# A nanobody against the Halopelagius DUF7344 protein

A histidine, set beside a tyrosine in a helical stretch, is the most distinctive residue of this site on the DUF7344 domain-containing protein from Halopelagius. Structures and rankings alike are computed, a model's predictions of binding rather than measurements.

Target sequence: MSNSIPHSQLDSLAETDDVSRNDLFEALTESRRRTVLATIATAGTPIELRSLARAVAREETDVTDADVPEEAFERVSVSLYHTHLPKLANLGLIEFDARERVVESAADGVDSLCL

Starting nanobody: QVQLVESGGGLVQAGGSLRLSCTASGYISSIWSMAWYRQAPGKERELVAAISFRGIINYADSVKGRFTISRDNTKNTVSLQMDSLKPEDTAVYYCNALAQPRGRGSLDEFWGQGTQVTVSS

Co-folded model of the target and the binder:
Amino acid sequence: MSNSIPHSQLDSLAETDDVSRNDLFEALTESRRRTVLATIATAGTPIELRSLARAVAREETDVTDADVPEEAFERVSVSLYHTHLPKLANLGLIEFDARERVVESAADGVDSLCL
Amino acid sequence: QVQLVESGGGLVQAGGSLRLSCTASGYISSIWSMAWYRQAPGKERELVAAISFRGIINYADSVKGRFTISRDNTKNTVSLQMDSLKPEDTAVYYCNALAQPRGRGSLDEFWGQGTQVTVSS
């Protein structure tokens, strides 16, 4: 995984979502938000918060599927629910249903981030 | 059936402190998280701080270093210590809980009625 997103991908996402390029760049400098988007692109939507958080925690702790520590899962879950998913939704990159705890859809440009 | 009751709001001068408290009551099997949100006039409601069952904390950037969230799981109570208050902190503060009511298989979200915090210069 790269430390930065190429400028061409930023331009494409900004054009499709009517958001400022600076807002999009800021949102995507956070490694956890990039991992979230990559997970969504691979797994598809709809995806439950629980499943998304487990996948992100697995990636961050570099363990196999069955060995995600419960504390890591909780840390990711809290930050996704209260901070990261709302921020991505406000930028139009995803549709997050907080009541059902489901990411319902993702913007078209999100799929291309994992090519 | 689950009720959240906030207390501790009020009027305070800039630079002052307040402590908010929220207690969750009713028939509750588990509480996954509790949080404080706030809403100023004309603005969207925003997260201030959240704390999980295991004590994992998330703060909004605007309050880091000034506010401290804590909880007492034996009383299902969350508190928000607010220090170095600024006029920009003026808002209605709402308690939030993600909890499983007794007899339910899933988590639900619950909100308090809100408590006013007013910071004067």

Numbering runs sequentially along each chain and follows no antibody scheme. Each step edits the running best, initially the starting nanobody, which the model cannot place reliably on the target.

## The bases of CDR1 and CDR3

Step 1, A35L, ranks worse and is dropped. Leucine replaces a methyl group at the end of CDR1 with a larger, branched side chain. Neither version has a dependable pose, so contacts cannot explain the decline.

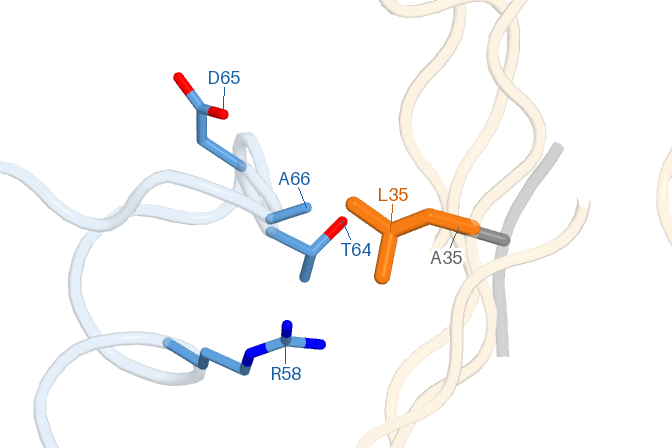
A35L near target R58, T64, D65 and A66, with the old binder laid onto the new pose, the old side chain gray, the new one orange and target residues blue. The close-ups each come from a single predicted structure, whose polar contacts are dashed; the text goes by what most predictions agree on, which may be fewer bonds.

Step 2, Q100F, also ranks worse than the start, which remains the running best. An aromatic ring replaces a polar amide in CDR3, but the placement stays too uncertain to suggest a cause.

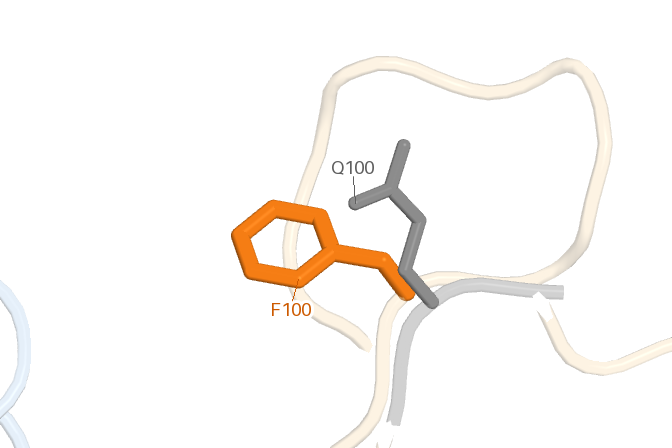
Q100F, with the old binder laid onto the new pose and no target residue near enough to draw.

## CDR2 and CDR1 along the helical face

Step 3, I57P+N58Y, ranks better and becomes the running best. The nanobody now has a credible pose, in which its Y58 rests against target S79 and its P57 grazes target R75. Proline may stiffen CDR2, while tyrosine offers a broader packing surface than asparagine. The edits arrive together, so neither can take the credit alone.

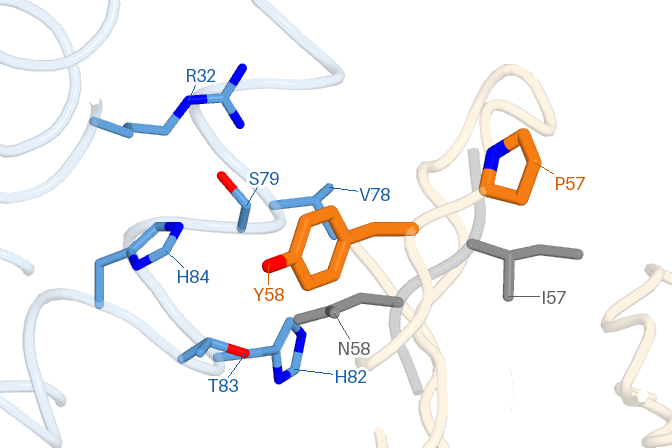
I57P+N58Y, with target R32, V78, S79, H82, T83 and H84.

With S33F in step 4, the design ranks far worse. Binder S33 in CDR1 hydrogen-bonds to target H82, the site's distinctive histidine, whereas the phenylalanine variant has no reliable placement. The ring cannot replace that bond and is probably too large for the space. Serine stays.

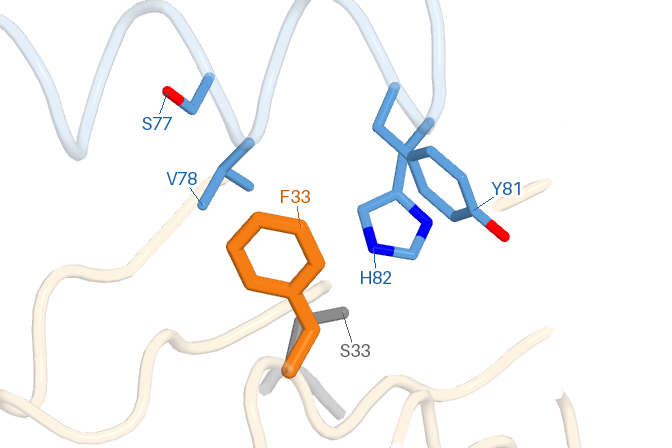
S33F beside target S77, V78, Y81 and H82.

S52M, in step 5, ranks far worse too and is discarded. Binder S52 in CDR2 hydrogen-bonds to target E74, and with methionine the pose becomes uncertain. A short hydroxyl suits a nearby carboxylate, so the likely costs are the missing donor and the added length.

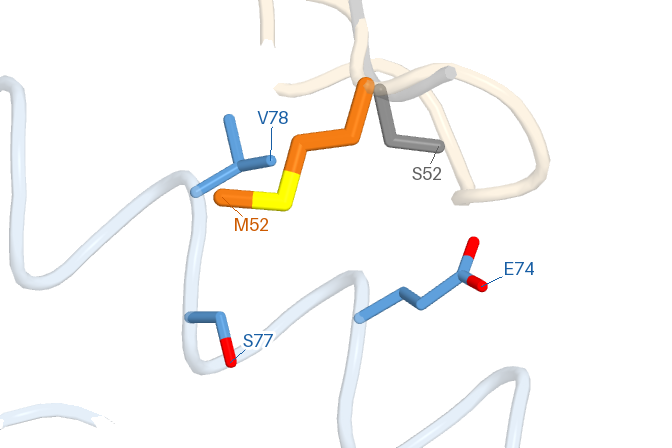
S52M laid onto the earlier design's pose, with target E74, S77 and V78.

## Charged contacts in CDR3 and CDR2

Step 6 introduces D108K, which ranks far worse. Binder D108 in CDR3 forms a salt bridge with R99 in a target loop, and after the charge reversal the model cannot settle on a complex. Repulsion between lysine and arginine may matter here, beyond the loss of the bridge itself. Aspartate is retained.

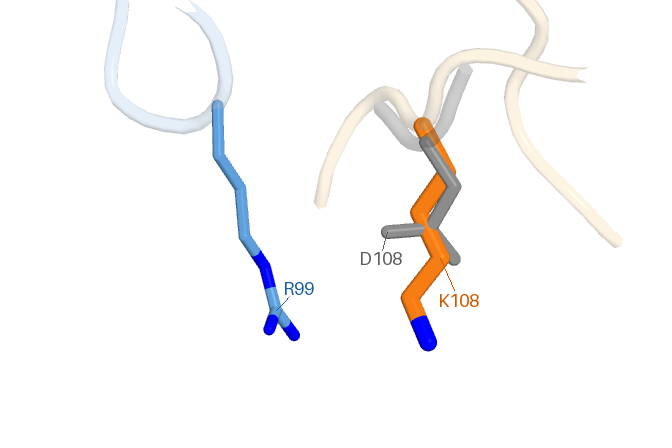
D108K laid onto the earlier design's pose, with target R99.

In step 7, R54G ranks better and is carried forward. Binder R54 in CDR2 forms salt bridges with target E70 and E74 and lies against the latter. Glycine instead hydrogen-bonds to E74 through its backbone. The bridge between binder D108 and target R99 also disappears, so that pairing is not essential to the predicted complex.

Exposed salt bridges often yield little once a long side chain has paid to shed water and hold still. A backbone bond may be the cheaper way to engage this glutamate.

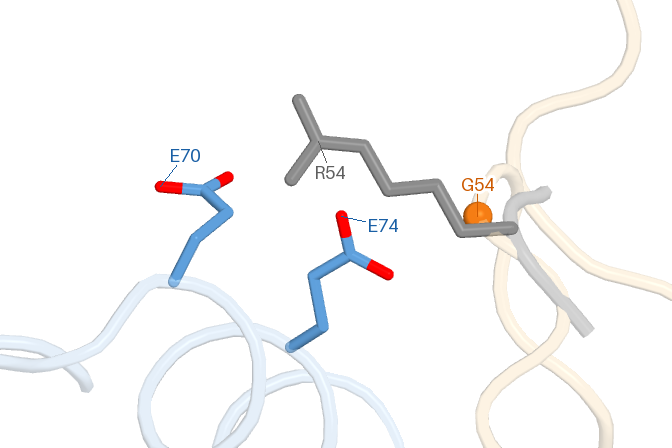
R54G opposite target E70 and E74.

The pair G54K+Y58K, in step 8, ranks far worse and is set aside. In the running best, binder G54 makes its backbone bond to target E74, and binder Y58 lies across target S79 and T83. With both lysines, no trustworthy pose remains. Losing the aromatic surface could be responsible, as could restoring a long cation at position 54, and this step cannot separate the two.

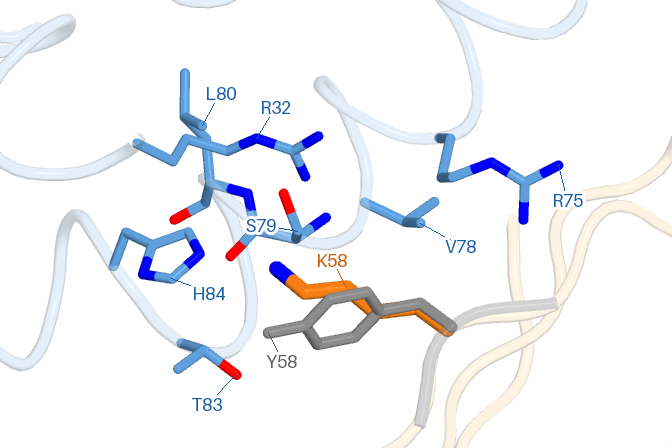
Y58K laid onto the earlier design's pose, with target residues including R32, R75, S79, T83 and H84.

## Around target Y81 and E74

Step 9, L98V, ranks better and joins the running best. At this CDR3 position, both leucine and valine sit against target Y81, so the contacts do not explain the gain. The shorter, beta-branched valine may fit the ring more comfortably or steady the base of the loop.

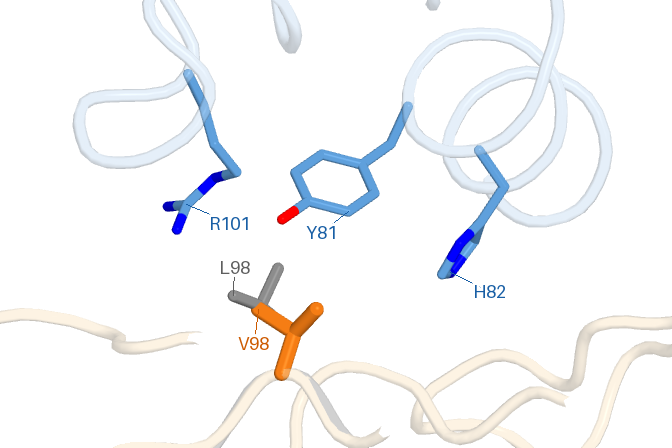
L98V with target Y81, H82 and R101.

Step 10 tries S52Q, and the result ranks far worse. Binder S52 both hydrogen-bonds to target E74 and nestles against it, while the glutamine variant cannot be placed with confidence. Glutamine can donate hydrogen bonds, so polarity alone seems insufficient. Together with S52M, this suggests a space that admits only a short side chain, and serine is kept.

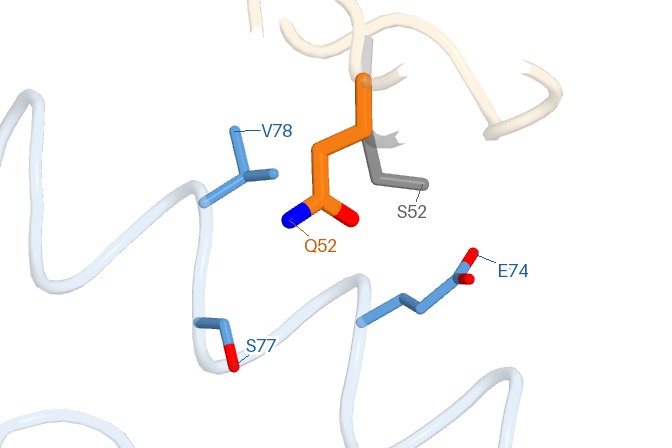
S52Q beside target E74, S77 and V78.

## The flank of CDR2 and the body of CDR3

I56V+S106L, in step 11, ranks about the same and is not adopted. Binder V56 keeps the isoleucine's packing against target E71, E74 and R75, presumably along their aliphatic portions. In CDR3, S106 has no lasting target contact, and leucine there only brushes target E100, with no evident benefit.

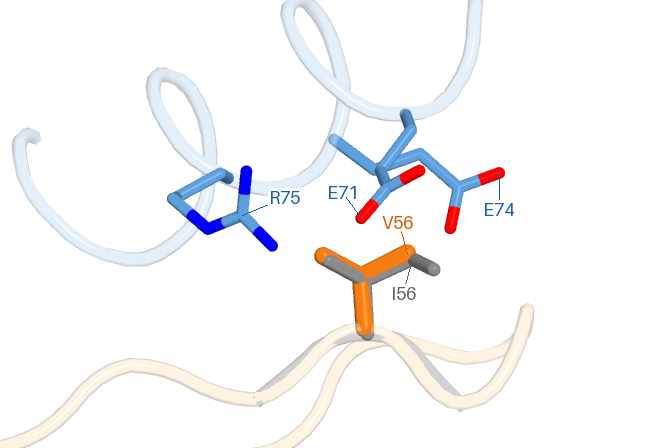
I56V against target E71, E74 and R75.

Step 12, A99L+G105D, leaves the ranking essentially unchanged, and the running best stands. Neither original CDR3 residue engages the target consistently. Binder L99 just reaches target R101, while binder D105 finds no regular partner. The added bulk and charge probably lie too far out to matter.

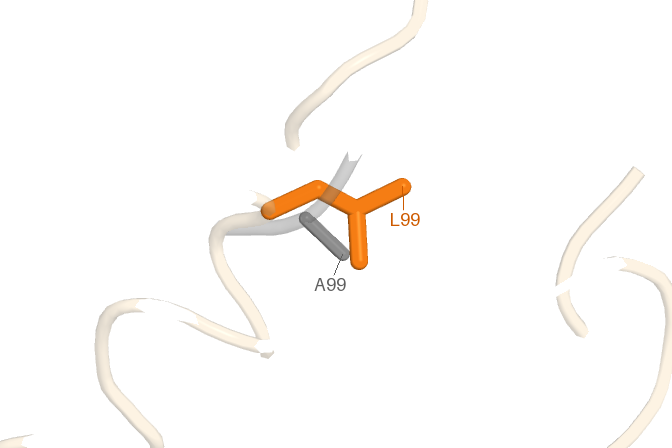
A99L, with no target residue near enough to draw.

P101V, in step 13, ranks about level with the running best and is not kept. Neither proline nor valine at this binder position maintains contact with the target. The modelled interface apparently does not depend on proline's restraint of this part of CDR3.

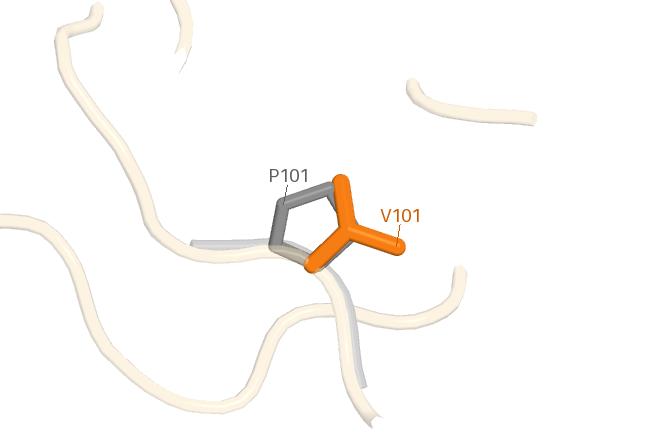
P101V, with no target residue within drawing distance.

Step 14 makes I56V alone, and it ranks about the same. Valine again covers target E71, E74 and R75, suggesting that isoleucine's extra carbon adds little. This also argues against opposing effects cancelling in step 11. The running best keeps isoleucine.

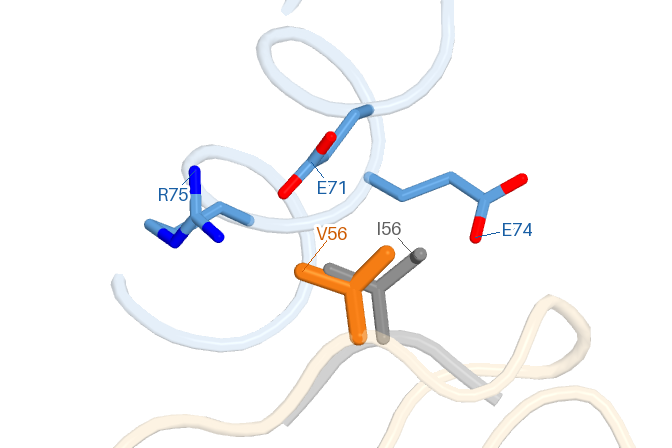
I56V on its own, with target E71, E74 and R75.

## Facing target E74, Y81 and H82

With G54H in step 15, the ranking hardly moves, so glycine stays. Binder H54 hydrogen-bonds to target E74 and leans against it, in place of glycine's backbone bond. Position 54 therefore has room for a ring. The gain from R54G more likely reflects removing a long, charged side chain than any special need for glycine.

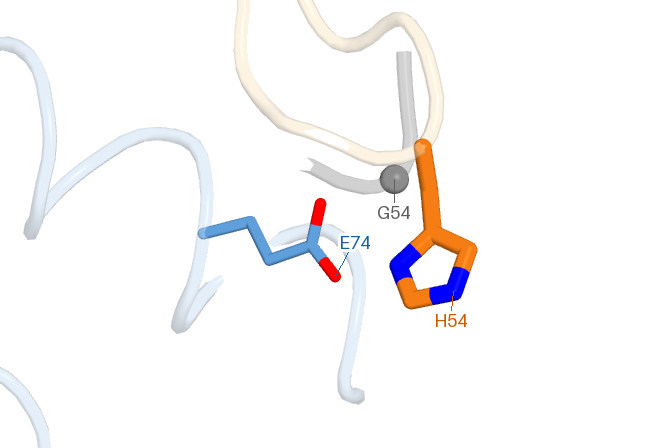
G54H next to target E74.

Step 16, A35H+V98W, ranks far worse and is rejected. Binder A35 makes glancing contact with target H82, and binder V98 sits against target Y81. Enlarging both leaves no convincing pose, plausibly because the new rings crowd those of the target. That reading agrees with A35L and L98V, where the smaller residue ranks better each time, but either edit could cause this decline.

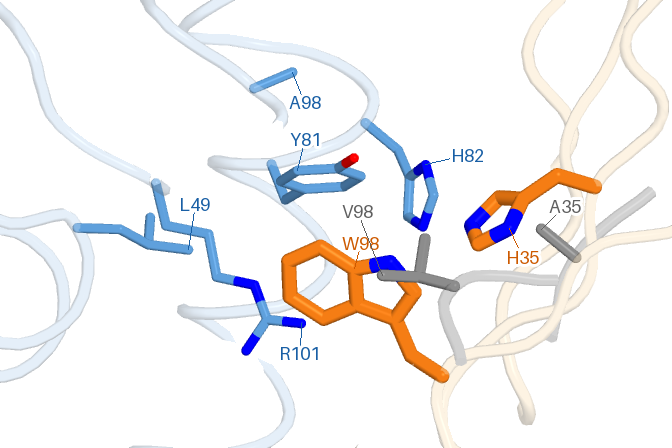
A35H+V98W with target L49, Y81, H82, A98 and R101.

## The whole interface

The best design overall comes from step 9 and carries R54G+I57P+N58Y+L98V. It ranks far better than the start, and its interface is predicted with moderate confidence.

Final nanobody: QVQLVESGGGLVQAGGSLRLSCTASGYISSIWSMAWYRQAPGKERELVAAISFGGIPYYADSVKGRFTISRDNTKNTVSLQMDSLKPEDTAVYYCNAVAQPRGRGSLDEFWGQGTQVTVSS

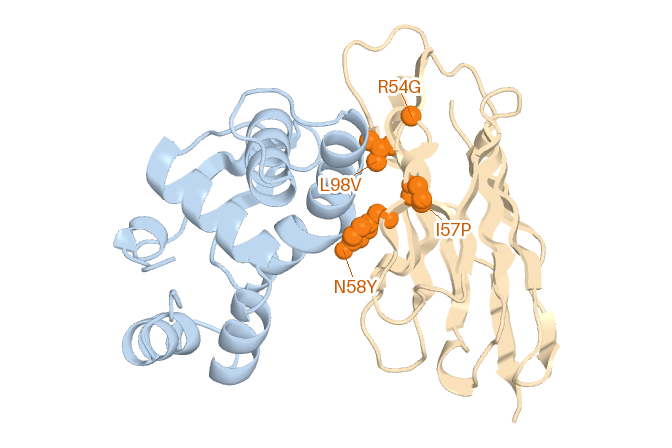
The whole final complex, with the target pale blue, the binder pale orange and side chains that differ from the start as orange spheres.

Around target Y81 and H82, the predictions favor compact binder residues: a hydroxyl at S33 to bond with the histidine, a small A35 nearby, and a modest hydrophobe at V98 against the tyrosine.

Several unedited binder residues complete the surface, though their importance is untested. Y37 hydrogen-bonds to target H82, which binder L47 and A50 also touch. Binder W32 spans target L49, S77, V78 and Y81, and binder F53 meets target E74. In CDR3, E109 hydrogen-bonds to target Y81, and L107 lies against target R101.

Along target E71 to S79, the predictions favor a closely fitted CDR2. That means a short donor at S52 and glycine or histidine at position 54, both engaging target E74, with isoleucine or valine at position 56. Binder P57 and Y58 are supported as a pair: in the final model the proline backbone hydrogen-bonds to target R75, and the tyrosine rests on target S79.

The edits tried at binder positions 99, 101, 105 and 106 offer little. For predicted binding, the changes to avoid are bulk at 33 or 52, enlarging 35 alone or together with 98, lysine at 108, and lysines at 54 and 58 together.